User: The target is the sulfurtransferase TusD from Buchnera aphidicola.

Target sequence: MKYILTVSGPPYGTQNSNSALLFARALILKKHQLKSIFFYSLGVYNANSMIYPSQDEFNIIKSFIKLSFLHQIKLYICMNSAYQKGILSKEMALKLGFLDGNLSKNFQLTGLSTLAVQIYKCDRFIQF

Starting binder: SSPLARSPSRLFPLFNEDEKMRVLAAFSRLVRANSEAGEERFLEFLRRLAGDNAPEAVRRGREVVAALREARRNQ

Computed backbone of the complex, before any changes:
Amino acid sequence: MKYILTVSGPPYGTQNSNSALLFARALILKKHQLKSIFFYSLGVYNANSMIYPSQDEFNIIKSFIKLSFLHQIKLYICMNSAYQKGILSKEMALKLGFLDGNLSKNFQLTGLSTLAVQIYKCDRFIQF
Amino acid sequence: SSPLARSPSRLFPLFNEDEKMRVLAAFSRLVRANSEAGEERFLEFLRRLAGDNAPEAVRRGREVVAALREARRNQ
Repeated sequence: MKYILTVSGPPYGTQNSNSALLFARALILKKHQLKSIFFYSLGVYNANSMIYPSQDEFNIIKSFIKLSFLHQIKLYICMNSAYQKGILSKEMALKLGFLDGNLSKNFQLTGLSTLAVQIYKCDRFIQF
Repeated sequence: SSPLARSPSRLFPLFNEDEKMRVLAAFSRLVRANSEAGEERFLEFLRRLAGDNAPEAVRRGREVVAALREARRNQ
């Protein structure tokens, strides 16, 4: 079956991102097709390239990127949520007078309105 | 096609960001049900979620249902 996941929680401090990662790994193990993971609300903090976890913390962001690379999973981030929370593409950062953005290049900005096409084309839509 | 991609977004001005995602989840259930009963559940969900905006939410919700039916006819 073809799946899309959403993540509404940050990489740390809640279980949303961890639960989504575990579910994504289980889908792959069971040979389902995970098409994309869509990050919105507080989940956009997963796309911040400038987060530096302590040595004792599991690096969930690297884990999402690794899954994306190994299994061809698209990582989408809600543009409106990202900009409202200070996750900026280079283009937007320059417009605001910064030297560079902090959006990880492994994540693609998109809007909630385009998610409807993906929902129509998949078999399951699961929210974390 | 394009009409379906824009269709649920017509509902978004009536809702905050978290509610928009709930609307998309309801849309997913509507797509899977593919039935008149599923259509009625979708419209009732919108009515309940929209509060004071319920009449407009249901009106736009019927447009979403119509667009989905049209997309299926063209497959």

All structures and binding effects discussed here are predicted by computation rather than measured in a laboratory.

What does Ser9Asn+Arg32Val do to the binder?

Expert: This variant ranks far worse than the start. Asn9, in helix 1, still rests against the target's Ser113. In helix 2, however, Arg32 hydrogen-bonds to the target backbone at Ile119, Cys122 and Asp123, whereas valine only grazes Asp123 and Arg124. Losing those bonds may matter, though the replacements are not tested separately.

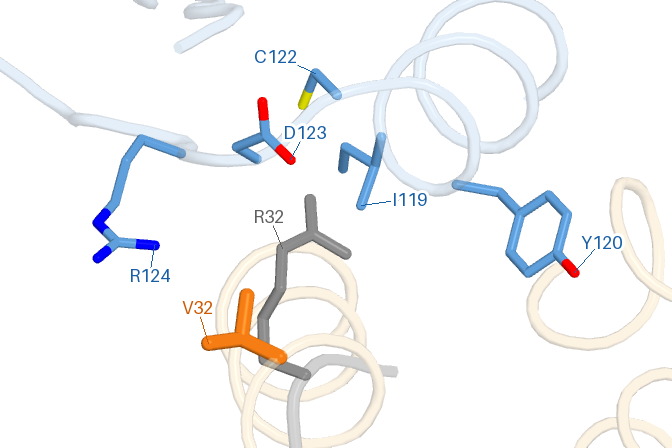
Arg32Val near target Ile119, Cys122, Asp123 and Arg124, with the old side chain gray, the new one orange and target residues blue. Each close-up shows one of several predicted models, with close polar atoms joined by dashes; the text counts only contacts that most of the models share.

User: What about Ala5Thr+Leu24Trp?

Expert: It is far less likely to bind, by the model, and has no reliable placement on the target. Ala5 makes no lasting contact, but Leu24, in helix 2, nestles among the target's Leu112, Leu115, Ala116 and Ile119. Tryptophan is probably too bulky for that hydrophobic patch.

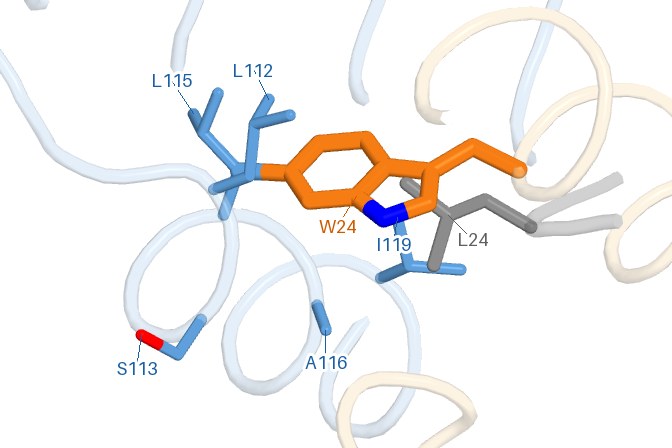
Leu24Trp with target Leu112, Leu115, Ala116 and Ile119.

User: And Phe12Leu, in helix 1?

Expert: It ranks better and becomes the template, the design on which further variants are built. Both side chains lean on the target's Leu112, and the smaller leucine may fit more comfortably. Binder Ala71 also gains contact with target Tyr120, while Ser9 loosens from target Ser113.

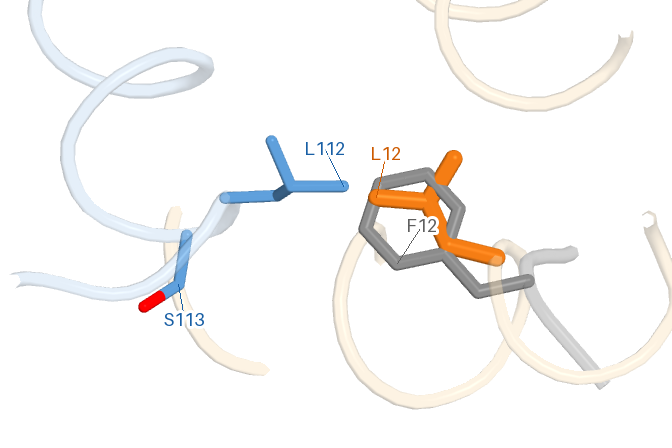
Phe12Leu beside target Leu112 and Ser113.

User: How does Ser9Asp+Ala25Arg fare?

Expert: The pair is predicted to boost binding, and both join Leu12 in the template. Asp9 hydrogen-bonds to the target's Ser113, which serine only brushes. In helix 2, the long Arg25 lies against target Gln127, which alanine scarcely reaches. Binder Met21 also trades contact with target Thr6 for Gln127. Either replacement, or both, could supply the gain.

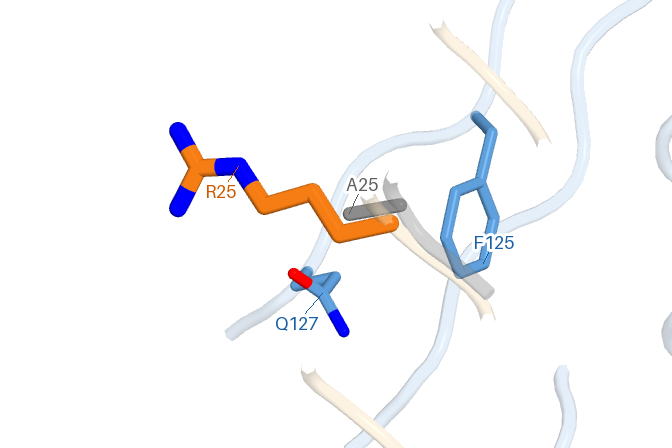
Ala25Arg with target Phe125 and Gln127.

User: What happens with the reversal, Leu12Phe?

Expert: It comes out far behind in the prediction. Phenylalanine still meets the target's Leu112, but binder Met21 and Ala71 lose their respective contacts with target Gln127 and Tyr120. The ring seems to disturb how the rest of the binder settles.

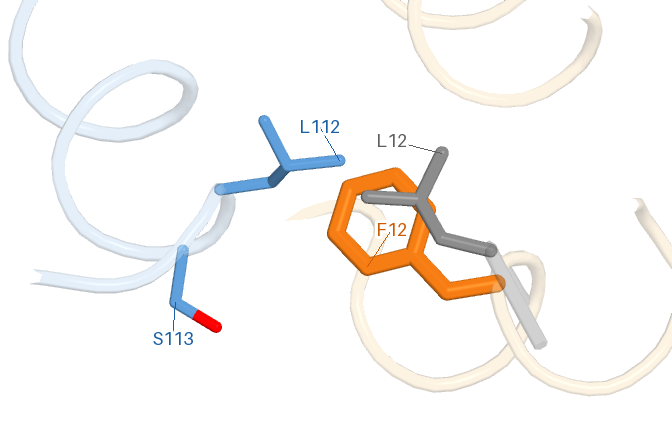
Leu12Phe beside target Leu112 and Ser113.

User: What about Leu12Tyr+Leu24Trp?

Expert: This is a far poorer predicted binder, with no dependable bound arrangement. In the template, both leucines touch the target's Leu112. Large rings could crowd that area, but there are no trustworthy new contacts to confirm it.

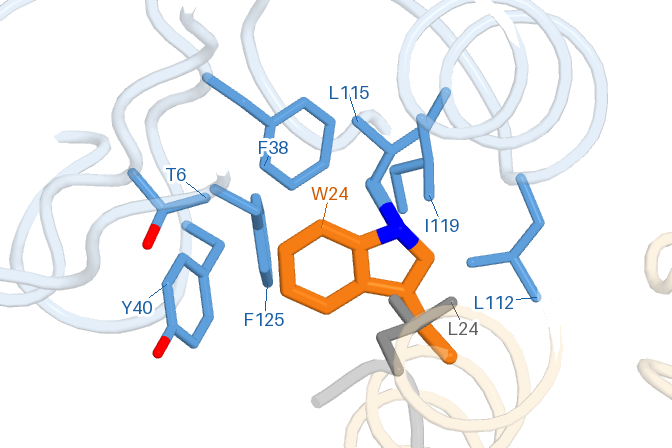
Leu24Trp with target residues including Tyr40, Leu112, Leu115 and Ile119.

User: And Met21Pro?

Expert: It ranks far worse. Met21 lies against the target's Tyr40, Leu115 and Gln127, while Pro21 makes only a backbone hydrogen bond to Gln127. The binder shifts, and its Glu17 loses contacts with target Tyr40 and Ser41. Proline lacks methionine's hydrophobic reach and probably distorts helix 2 as well.

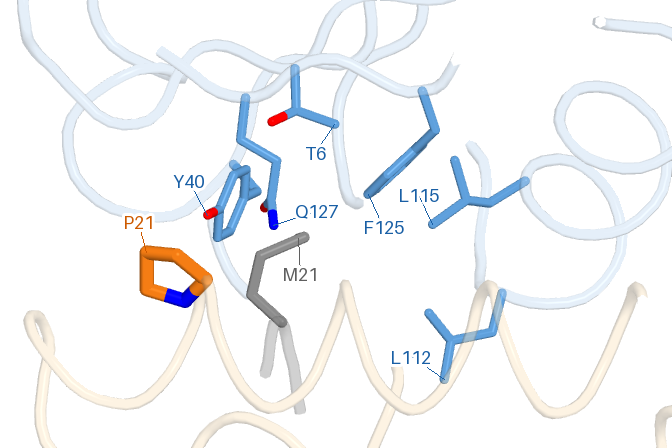
Met21Pro with target Tyr40, Leu115 and Gln127.

User: What does Pro8Phe do?

Expert: By the model, this variant is more likely to bind, so Phe8 enters the template. Proline touches the target's Ala116, while phenylalanine reaches from helix 1 to both Ala116 and Ser113. Covering more of that target helix plausibly helps, and its small side chains would leave room for a ring.

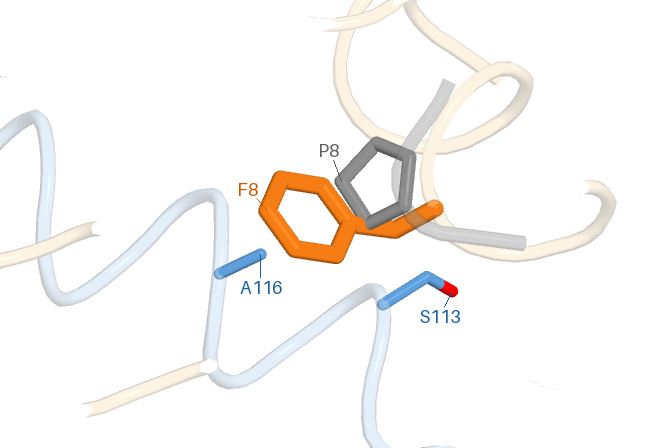
Pro8Phe beside target Ser113 and Ala116.

User: And Ser2Pro?

Expert: The ranking is about the same, and the template keeps serine. Ser2 sits in the binder's opening loop and only skims the target's Val117. Proline makes no stable contact, so there is apparently little to lose.

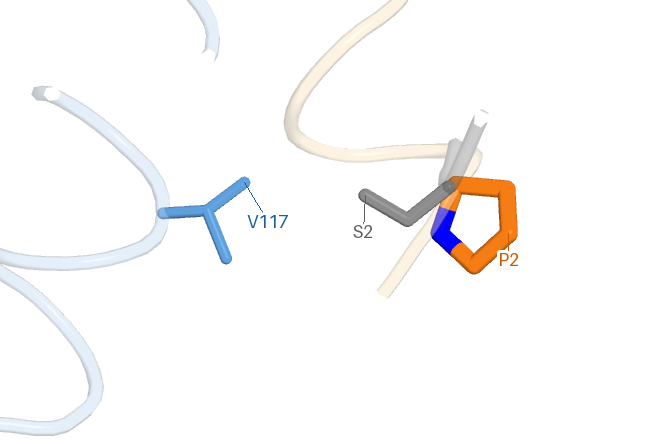
Ser2Pro near target Val117.

User: How does Leu4Ala+Leu68Phe fare?

Expert: It is predicted to diminish binding. Leu4 in helix 1 and Leu68 in helix 4 both touch the target's Tyr120. Phe68 keeps that contact, but the short Ala4 loses it, which may be the cost. Binder Arg32 regains hydrogen bonds to the target backbone at Ile119 and Cys122 without rescuing the variant.

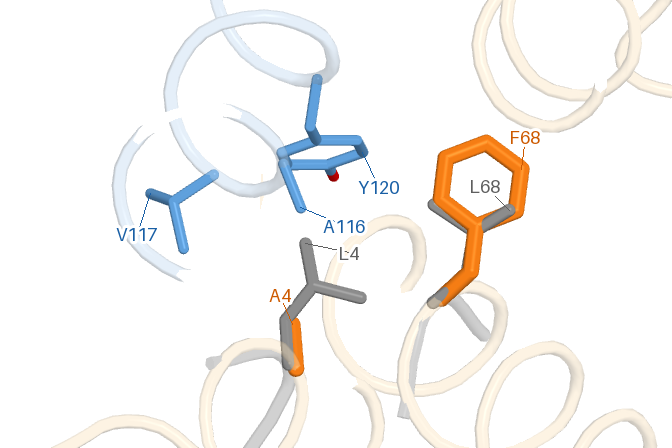
Leu4Ala+Leu68Phe with target Ala116, Val117 and Tyr120.

User: What about Ser2Ile+Phe27Leu?

Expert: That ranks worse. Ile2 finds no lasting partner, binder Ser1 picks up target Val117, and Leu27 in helix 2 meets target Ala116 and Ile119 just as phenylalanine does. The contacts do not explain the drop, though leucine may cover that surface less fully.

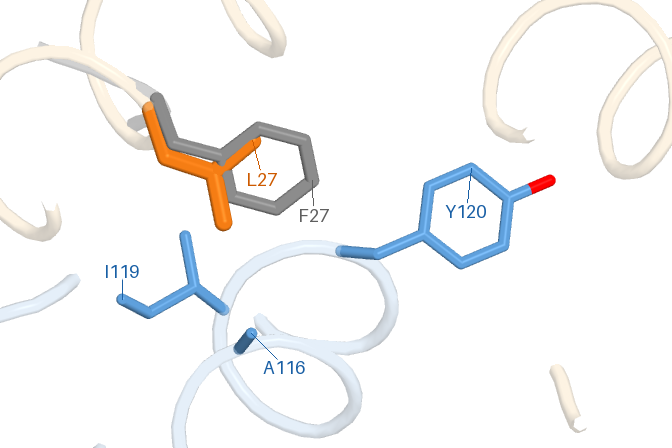
Phe27Leu with target Ala116, Ile119 and Tyr120.

User: And Ala5Phe+Phe27Val?

Expert: The prediction puts it far behind the template. Phe5 settles on the target's Ser113, Thr114 and Val117, where alanine makes glancing contact at most, and binder Phe8 and Asp9 add contacts nearby. Yet Val27 loses target Ala116 and hardly reaches Ile119, while binder Met21 leaves target Leu115. Extra contact along helix 1 seemingly cannot offset looser packing along helix 2.

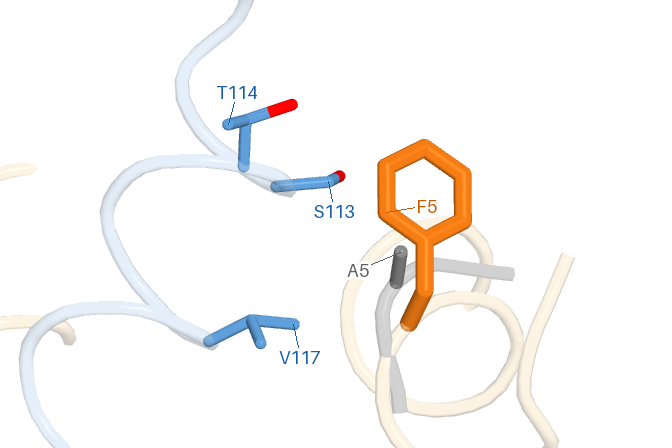
Ala5Phe with target Ser113, Thr114 and Val117.

User: What does Glu17Asp+Arg32Glu do?

Expert: It makes a poorer predicted binder. Glu17, in helix 2, forms a salt bridge with the target's Lys85, hydrogen bonds with Ser41 and Ser81, and a backbone hydrogen bond with Tyr40. Aspartate keeps the charge but merely brushes target Gln84, suggesting that length matters. Glu32 removes a positive charge close to target Arg124 but gains no steady contact, and its own effect is unclear.

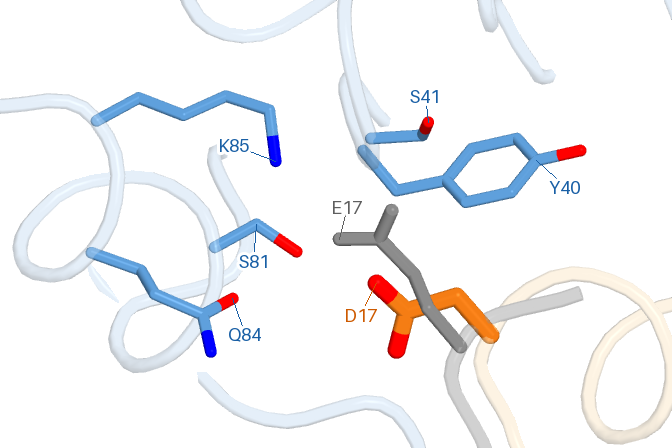
Glu17Asp with target Tyr40, Ser41, Ser81, Gln84 and Lys85.

User: How about Leu68Ala?

Expert: Predicted binding is essentially unchanged, and Leu68 stays. Alanine only grazes the target's Tyr120, and binder Gln75 loses its hydrogen bond to that residue. Binder Phe27 trades target Ala116 for Tyr120, and Leu4 gains target Val117, which may compensate.

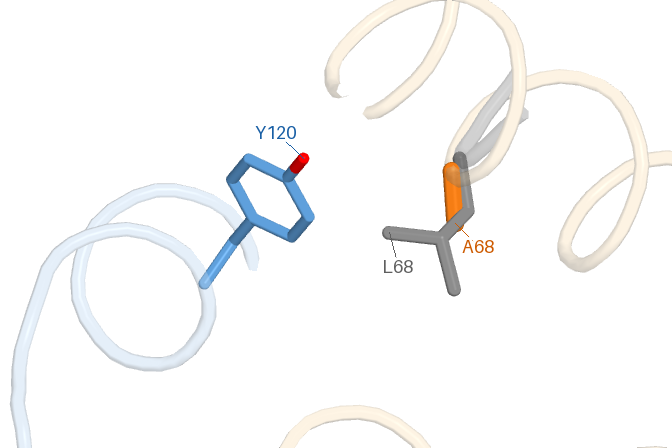
Leu68Ala beside target Tyr120.

User: And Leu12Ile?

Expert: It comes out about level, so the template keeps leucine. Isoleucine also rests on the target's Leu112, consistent with this site suiting a medium-sized aliphatic side chain of either shape.

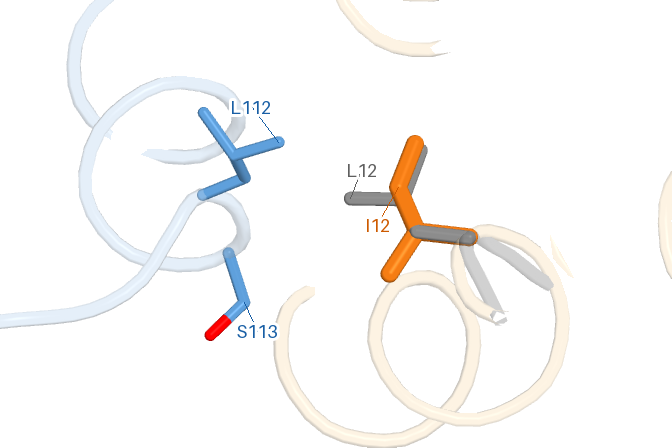
Leu12Ile beside target Leu112 and Ser113.

User: What about Leu12Tyr+Arg25His?

Expert: It is far less likely to bind, by the model. Tyr12 touches the target's Leu112 and Ser113 and hydrogen-bonds to the Leu112 backbone. His25, like arginine, hydrogen-bonds to target Gln127, and it adds contact with Phe125. However, binder Glu17 loses target Tyr40, and Met21 loses target Leu115. A ring at position 12 may again unsettle the interface, although histidine could contribute.

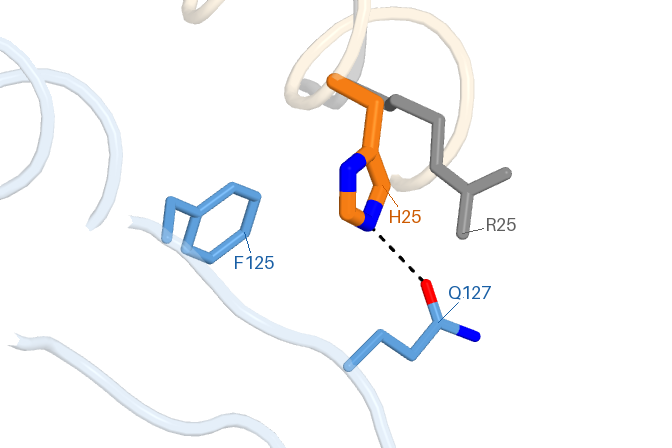
Arg25His with target Phe125 and Gln127.

User: Which design ranks best overall, and what does this target want from a binder?

Expert: The best carries Pro8Phe+Ser9Asp+Phe12Leu+Ala25Arg. It ranks far better than the start, and its interface is predicted with confidence.

Final binder: SSPLARSFDRLLPLFNEDEKMRVLRAFSRLVRANSEAGEERFLEFLRRLAGDNAPEAVRRGREVVAALREARRNQ

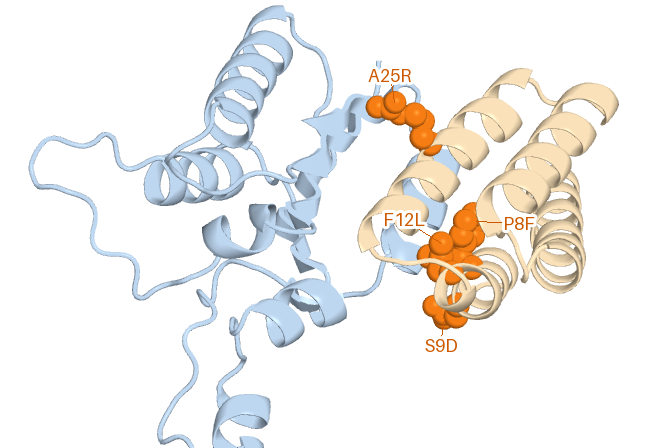
The final complex, with the target pale blue, the binder pale orange and side chains that differ from the start as orange spheres.

The predictions favor a closely fitted hydrophobic face against the target helix spanning Leu112 to Tyr120. On binder helix 1, that means phenylalanine at position 8 and leucine or isoleucine at 12. On helix 2, it means Met21 and, judging from paired replacements, Leu24 and Phe27. Binder Leu4, Val31 and helix 4 gather around target Tyr120, though position 68 tolerates alanine.

Around that face, the predictions favor polar side chains that reach their partners: Glu17 for target Ser41, Ser81 and Lys85, and Asp9 together with Arg25 for target Ser113 and Gln127.

They disfavor aromatic rings at binder position 12 and proline at 21. Tryptophan at 24, smaller side chains at 4, 17 or 27, and valine or glutamate at 32 also look risky, though each appears only alongside another replacement. Added local contacts tend not to pay off in the model when helix 2 loses its fit.